# Meeting an Aromatic Strand Face: Nanobody Design Against a DUF4430 Domain Protein

## The site and the starting contacts

The target was a DUF4430 domain-containing protein from the TACK group of archaea, and the binder was a nanobody. Structures and outcomes alike were computed, not measured: each verdict is a prediction drawn from how a model scored the interface.

Target sequence: MDNRLIKILLVSFMIWSVASTTALAYYYSLYIDIDRKYIELENTVNEYQGTIDDLQNVVSNLRGTLSNINSSYQELLQNYSEALNKLSALLRGGYVNIVIDFGNGTRLFYKFLVVIDENNTVFDLLVATGLSLDYTEYPEFNDVFINCIGGVCGQQTGDRSGLYWLLYVNTEPSAYGAMQSKVYGGDLVEWRYEEVTW

Starting binder sequence: QVQLQESGGGLVQAGDSLRLSCTTSGSISSFSYMGWFRQAPGEEREFGASITSGGSTNYADSVKGRFTISRDNAKNTVYLQMNSLKAEDTAVYYCAAYNMRGFNPRTLKKYWGQGTQVTVSS

Structure prediction before any mutation:
Amino acid sequence: MDNRLIKILLVSFMIWSVASTTALAYYYSLYIDIDRKYIELENTVNEYQGTIDDLQNVVSNLRGTLSNINSSYQELLQNYSEALNKLSALLRGGYVNIVIDFGNGTRLFYKFLVVIDENNTVFDLLVATGLSLDYTEYPEFNDVFINCIGGVCGQQTGDRSGLYWLLYVNTEPSAYGAMQSKVYGGDLVEWRYEEVTW
Amino acid sequence: QVQLQESGGGLVQAGDSLRLSCTTSGSISSFSYMGWFRQAPGEEREFGASITSGGSTNYADSVKGRFTISRDNAKNTVYLQMNSLKAEDTAVYYCAAYNMRGFNPRTLKKYWGQGTQVTVSS
Repeated sequence: MDNRLIKILLVSFMIWSVASTTALAYYYSLYIDIDRKYIELENTVNEYQGTIDDLQNVVSNLRGTLSNINSSYQELLQNYSEALNKLSALLRGGYVNIVIDFGNGTRLFYKFLVVIDENNTVFDLLVATGLSLDYTEYPEFNDVFINCIGGVCGQQTGDRSGLYWLLYVNTEPSAYGAMQSKVYGGDLVEWRYEEVTW
Repeated sequence: QVQLQESGGGLVQAGDSLRLSCTTSGSISSFSYMGWFRQAPGEEREFGASITSGGSTNYADSVKGRFTISRDNAKNTVYLQMNSLKAEDTAVYYCAAYNMRGFNPRTLKKYWGQGTQVTVSS
């Protein structure tokens, strides 16, 4: 038996044994690396699920808060409306001042209490003075033109001039007659017997 | 010169609605009152509806509840919405405007449109 042939076989077997062991160790290392990556991915998925659950809770809480804010806002609007109604009731006793100016230095002064919730007109207050009135009705406007107050009547003084009763509200000439001129507490109503030219 | 232009008239069947418009050449807010009158053939012109510059309305009994007058100051236009029209509503409809300062009859100026025909068939 050649000793040289036996040595060659032993060396070949050793080389094959080392190669096989190395290959097995490599594949085992690869398996462990893949298993580790799988566990890391699983942990990442679980972390994302926890984040999703937290965000869902945050959204639910925000929806609840928004609902509460909307309810409080509606309650505030109701309280504001009620406060305005109470203030209006406290101002119920508003006064209107009426001046009848005859244009000769004679003036009559009246003060009437008016309720905010009622449609008070200049005509209503003029009637309430108790002065004699003569007026022309304009049914198409639901309004009147005052001809006479206290027996003093409109009269023509020239071809294109005359003395007539003119209505002023808060120092401005009224755009309307007595029935369409509304009055509120604090208003000044003036009837001026003055010359008009045309 | 103040001019009033009516539009929206026409032929409709009973129960229908029409909307008339009246546009002024000047600012609509300068008139104390604006309104609609109508005149059927052989009859006198009659009051239909009126509106003040402040928005208060007045209606003849024959049209109350069926007609609605309104105004649009930005467009210088007064509208008459006529609902539930009847054959007796057939007439020429005239827009009117009244310029009154201090509601003085001596300075009253009345302006009329040319009229628009409304015919309601049964």

Numbering runs sequentially along each chain. The site posed a mixed chemical problem. Target strands offered greasy and aromatic side chains, among them Phe145, Leu166 and Trp191, while Glu140 and Asp143 put negative charge close by. A loop around target Tyr176 closed one side, and exposed backbone invited hydrogen bonds. A binder therefore had to bury rings without leaving polar groups unmet.

In the starting model, binder Tyr33 in CDR1 contacted target Phe141 and hydrogen-bonded to Asp143. CDR2 worked along target Pro139, Glu140 and Tyr176, and CDR3 laid Phe103 across Asp143, Phe145 and Tyr176.

## CDR3 and its neighbor in CDR2

The first round made one replacement in CDR3, leucine 108 to alanine. Compared with the starting design, it produced tighter predicted binding and became the current lead. Neither side chain had a steady target contact, so position 108 itself doesn't explain the gain. Elsewhere, binder Phe103 gained a backbone-to-backbone hydrogen bond with target Ser174 and Asn104 reached Phe145 and Leu166, while Ser32 and Ser53 lost hydrogen bonds.

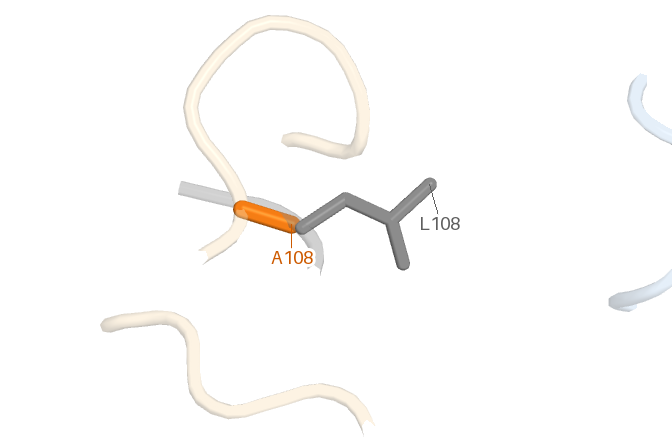
Leucine 108 to alanine in the binder, old side chain gray and new one orange, with no target residue close enough to be drawn. Dashes in these pictures mark polar contacts in a single prediction; the discussion ignores those that don't recur across predictions.

The next round paired threonine 52 to serine in CDR2 with methionine 100 to glycine in CDR3. With both in place, predicted affinity slipped, and the current lead stood. Ser52 still touched target Tyr176, as Thr52 had. Met100 had rested on target Phe141, whereas Gly100 only came near Ala175. Losing that greasy side chain may have hurt, but the round couldn't separate the two replacements.

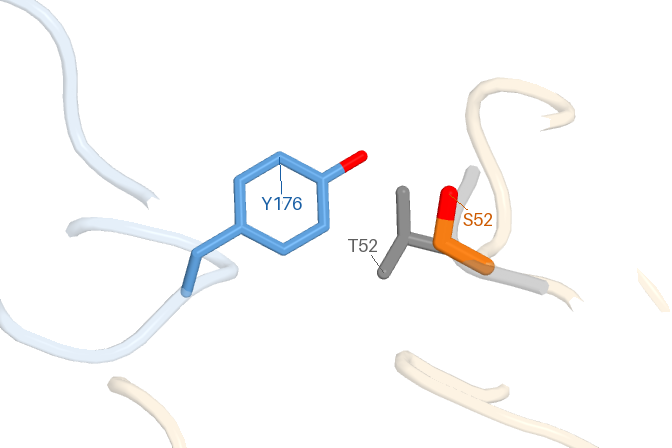
Threonine 52 to serine in the binder, beside target Tyr176.

Threonine 107 to serine, late in CDR3, came next. Carrying it, the binder formed an interaction predicted to be weaker than that of the current lead, which was kept. Thr107 had lain against target Trp198; the model could not place Ser107 with confidence. Serine lacks threonine's methyl group, so it probably offered the tryptophan less greasy surface.

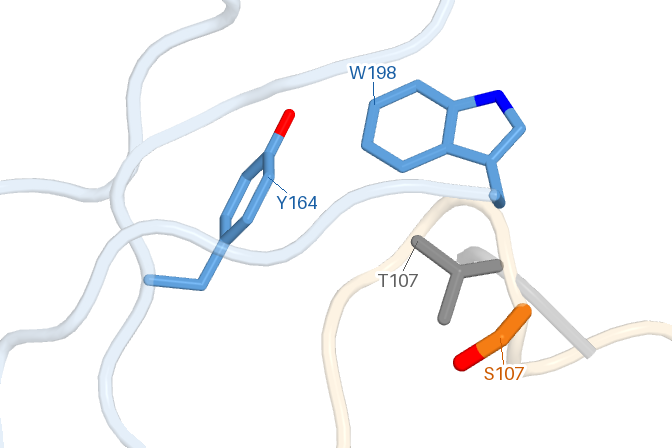
Threonine 107 to serine in the binder, near target Tyr164 and Trp198.

## CDR2 and CDR1 along Pro139 to Asp143

Serine 50 to alanine, in CDR2, was predicted to bring no real departure from the current lead, which stayed unchanged. The side chain of Ser50 had hydrogen-bonded to the backbone of target Glu140, and Ala50 made no steady contact. Asn58 moved its side-chain hydrogen bond from the backbone of Pro139 to that of Phe141, and Ser56 gained contact with Tyr176. Those neighboring changes may have offset the loss.

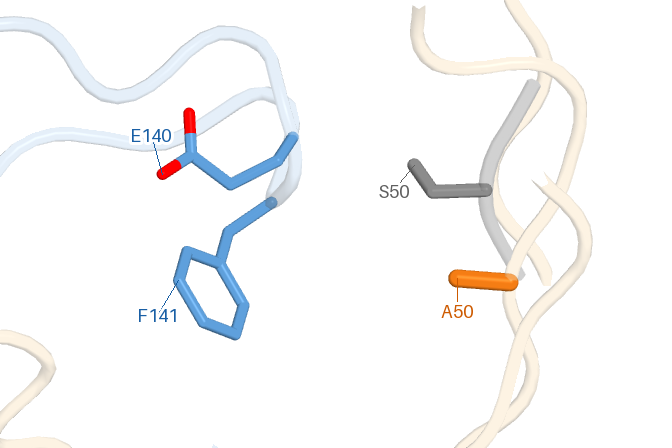
Serine 50 to alanine in the binder, facing target Glu140 and Phe141.

Asparagine 58 to aspartate, also in CDR2, followed. The prediction gave reason to expect much weaker binding than the current lead's, so the replacement was dropped. Asn58 had hydrogen-bonded through its side chain to the backbone of target Pro139 and touched Asn142. Asp58 had no reliable modelled position. A new negative charge probably sat poorly in a stretch that already held target Glu140.

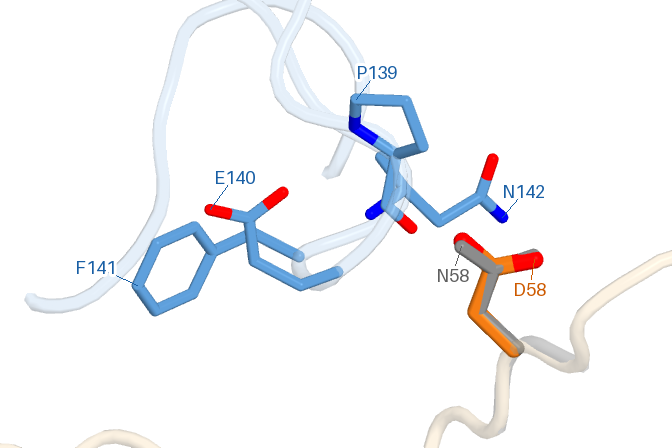
Asparagine 58 to aspartate, with the variant laid onto the earlier design's pose, near target Pro139, Glu140, Phe141 and Asn142.

In CDR1, the replacement was tyrosine 33 to aspartate. It sharply decreased the binder's predicted affinity relative to the current lead, which was retained. Tyr33 had packed against target Phe141, and the model found no dependable placement for Asp33. The likely reason is that a small charged group replaced an aromatic ring beside a phenylalanine.

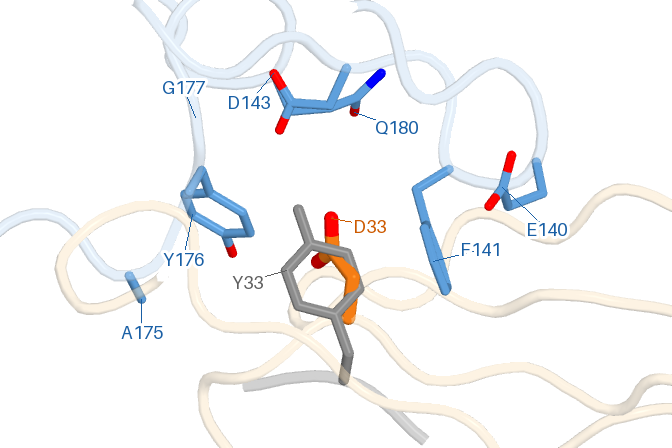
Tyrosine 33 to aspartate in the binder, among target residues including Phe141, Asp143 and Tyr176.

## CDR3 against the central strands

Phenylalanine 103 to histidine, in the middle of CDR3, produced far tighter predicted binding than the current lead and took its place. Phe103 had spread over target Phe141, Asp143, Phe145, Tyr176 and Gly177. After a shift in pose, His103 kept Phe145 but otherwise packed against Ile146, Leu166, Leu167 and Trp191, and its side chain hydrogen-bonded to the backbones of Ile146 and Trp165. Histidine plausibly suited this spot because it is both aromatic and polar, though the shift also rearranged contacts elsewhere.

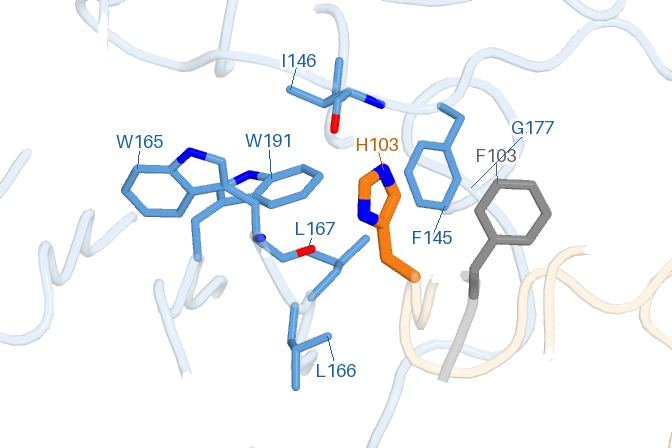
Phenylalanine 103 to histidine in the binder, with target residues including Phe145, Ile146, Trp165 and Trp191.

Threonine 107 was then replaced with valine. Predicted affinity was preserved, and the current lead was not changed. In this lead Thr107 no longer had a steady target contact, and Val107 had none either; the one gain was binder Arg106 touching target Val196. With similar size and no partner, the swap probably had little to alter.

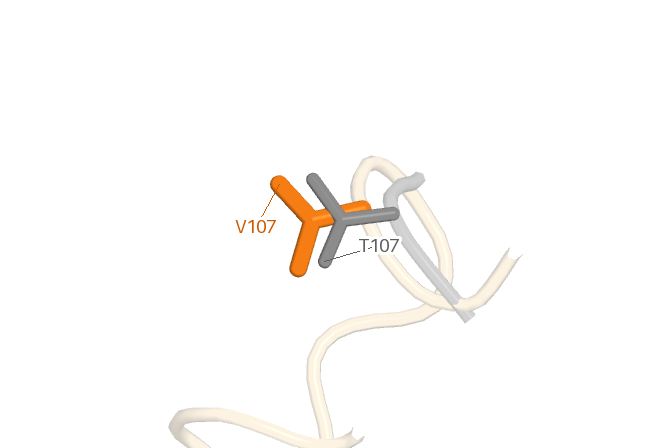
Threonine 107 to valine in the binder, with no target residue close enough to be drawn.

## CDR1 at Phe141 and Asp143

Tyrosine 33 to tryptophan came next. Carrying it, the binder formed an interaction predicted to be much weaker than that of the current lead, which stayed in place. Tyr33 had touched target Phe141, Asp143, Tyr176 and Gln180 and hydrogen-bonded to Asp143. Trp33 held on to Phe141 alone. An aromatic ring was evidently not enough in the model, perhaps because tryptophan is bulkier and lacks tyrosine's hydroxyl.

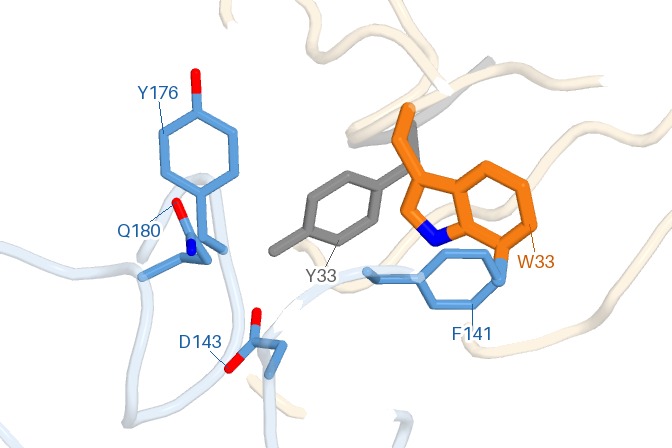
Tyrosine 33 to tryptophan in the binder, with target Phe141, Asp143, Tyr176 and Gln180.

## The second half of CDR3

This round joined two neighboring replacements, proline 105 to glycine and arginine 106 to serine. Together they were predicted to improve on the current lead, and the pair was carried forward. Pro105 had packed against target Phe145 and Tyr164, contacts that Gly105 largely gave up. Arg106 left Trp198, while Ser106 touched Asn147 and made a backbone hydrogen bond to Thr136. The pose shifted, and binder Arg101 gained a side-chain hydrogen bond to the backbone of Leu167. Glycine's flexibility may have helped the loop resettle, but neither replacement can claim the gain.

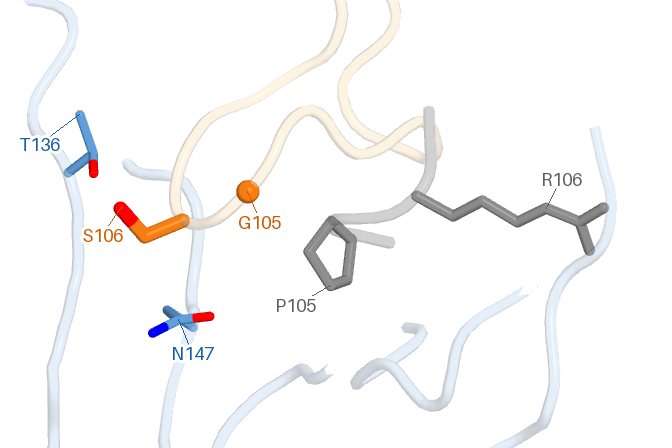
Arginine 106 to serine and proline 105 to glycine, with the old binder laid onto the new pose, near target Thr136 and Asn147.

On that lead, alanine 108 was replaced with methionine. There was reason to expect much weaker binding, and the current lead held. Ala108 had touched target Tyr138 and Phe145 and made a backbone hydrogen bond to Tyr138. Met108 added contact with Phe141 but lost that bond, and Met100 and Ser106 lost contacts as the pose shifted. The longer side chain probably crowded the loop here.

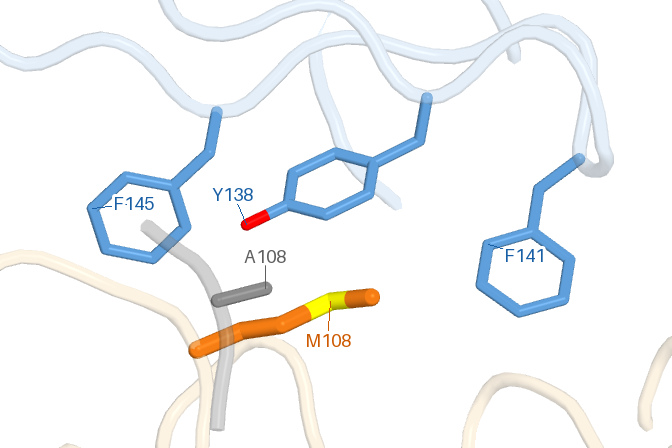
Alanine 108 to methionine in the binder, against target Tyr138, Phe141 and Phe145.

The following round combined glycine 105 to proline, threonine 107 to valine and alanine 108 to methionine. Within the binder, the set increased predicted affinity over the current lead and became the new one. Pro105 again packed against target Phe145 and Tyr164, Val107 made no steady contact, and Met108 rested on Phe145. In the shifted pose, the side chains of Tyr33, Ser50 and Asn58 hydrogen-bonded to the backbones of Gly177, Glu140 and Pro139. Proline's stiffness may have helped the loop accommodate methionine, but the three replacements were not separated.

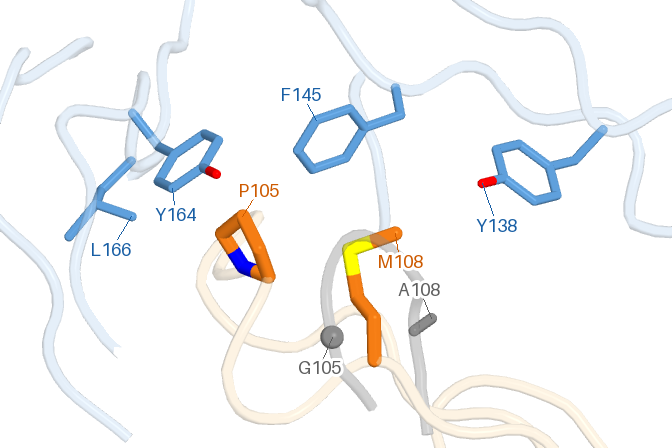
Alanine 108 to methionine and glycine 105 to proline, with the old binder laid onto the new pose, near target Tyr138, Phe145, Tyr164 and Leu166.

## Paired and single changes across the loops

Tyrosine 33 to aspartate returned, now with glycine 54 to aspartate in CDR2. Compared with the current lead, the pair produced far looser predicted binding and was set aside. Asp33 still touched target Phe141 but lost both hydrogen bonds of Tyr33 and sat near Asp143, where like charges would be expected to repel. Asp54 kept the backbone hydrogen bond to Tyr176. The earlier result with Asp33 alone makes position 33 a likely contributor; the share of position 54 is unknown.

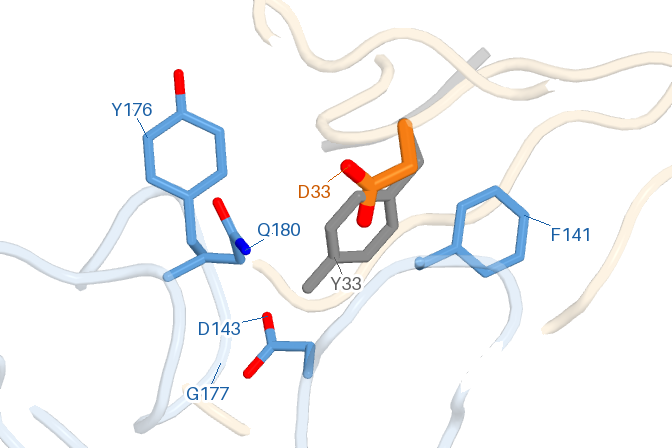
Tyrosine 33 to aspartate in the binder, with target residues including Phe141, Asp143 and Tyr176.

Two more aspartates were then introduced together, at serine 50 and asparagine 104. Predicted affinity slipped steeply, and the current lead remained. Ser50 had bonded to the backbone of target Glu140 and touched Phe141; Asn104 had packed against Leu166 and Val196. Neither aspartate kept a steady contact, and the pose shifted. Added negative charge probably suited neither the ground near Glu140 nor the greasy patch, though the two effects can't be divided.

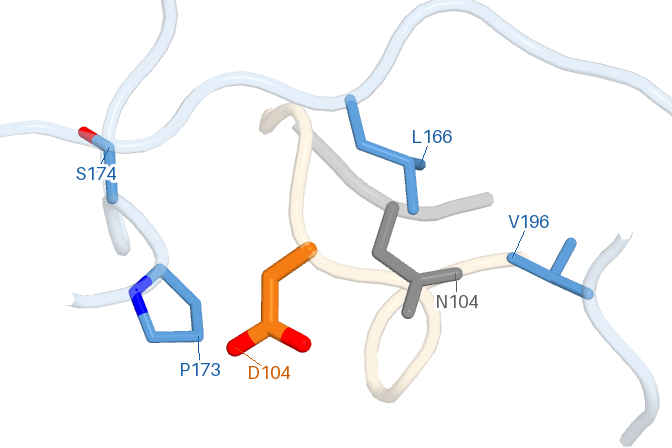
Asparagine 104 to aspartate in the binder, near target Leu166, Pro173, Ser174 and Val196.

Threonine 52 to isoleucine was paired with arginine 101 to phenylalanine. The resulting interaction was predicted to be much weaker than that of the current lead, which was kept. Ile52 still packed against target Tyr176 and added Gln180. Phe101 left Ala175 for Thr197 and Trp198, while Tyr98 and Met100 lost Tyr138. The bulky new ring may have pulled CDR3 out of place, but the pairing leaves this open.

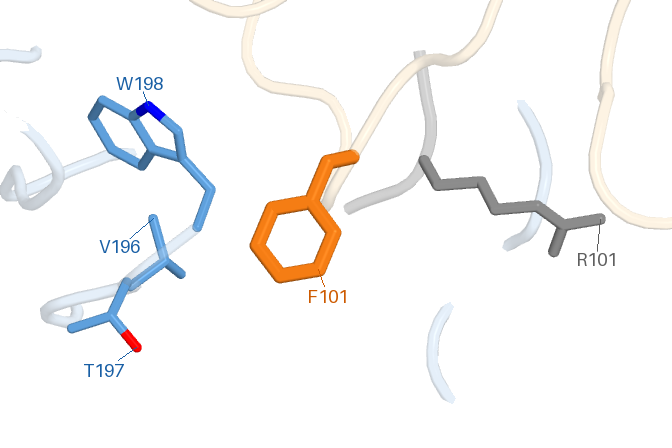
Arginine 101 to phenylalanine, with the old binder laid onto the new pose, near target Val196, Thr197 and Trp198.

Threonine 52 to serine was also tried by itself. The prediction showed no meaningful departure from the current lead, which was left as it was. Ser52 kept the contact with target Tyr176; Met100 gained Asp143, and Tyr33 lost its bond to the backbone of Gly177. The smaller side chain was apparently still enough to meet the tyrosine.

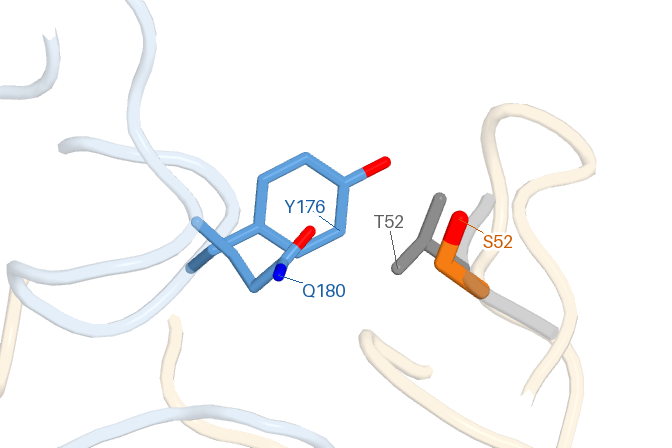
Threonine 52 to serine in the binder, with target Tyr176 and Gln180.

## The finished interface

The best design overall was the lead carrying Pro105, Val107 and Met108. It differed from the start at His103, Ser106, Val107 and Met108, and its predicted binding was far stronger.

Final binder sequence: QVQLQESGGGLVQAGDSLRLSCTTSGSISSFSYMGWFRQAPGEEREFGASITSGGSTNYADSVKGRFTISRDNAKNTVYLQMNSLKAEDTAVYYCAAYNMRGHNPSVMKKYWGQGTQVTVSS

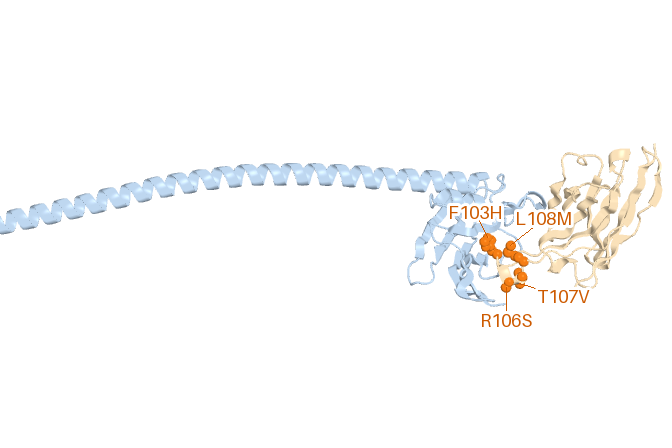
The whole final complex, target pale blue and binder pale orange, with the side chains that differ from the start as orange spheres.

## What this target wants from a binder

The predictions favor a tyrosine at binder position 33, where it can meet target Phe141 and hydrogen-bond to Asp143; tryptophan and aspartate both fared much worse. At 103 they favor histidine over phenylalanine, a ring that can also hydrogen-bond to backbone among the strands. Asparagine belongs at 58, beside Pro139 and Glu140.

Some positions look forgiving. Serine and alanine were nearly equal at 50, as were threonine and serine at 52, where a small side chain against Tyr176 sufficed. Methionine at 100 seems worth keeping, although its glycine replacement was tested only alongside a change at 52.

Positions 105 to 108 are best designed as a unit. Methionine at 108 was predicted to hurt beside Gly105, yet belonged to an improved set with Pro105 and Val107. At 107, valine matched threonine when tested alone, while serine did worse in an earlier lead.

Above all, avoid adding negative charge: every round that introduced aspartate was predicted to bind much more weakly, though the individual effects at 50, 54 and 104 remain unresolved. Treat large greasy replacements at 52 and 101 with caution too, since they were tried only together.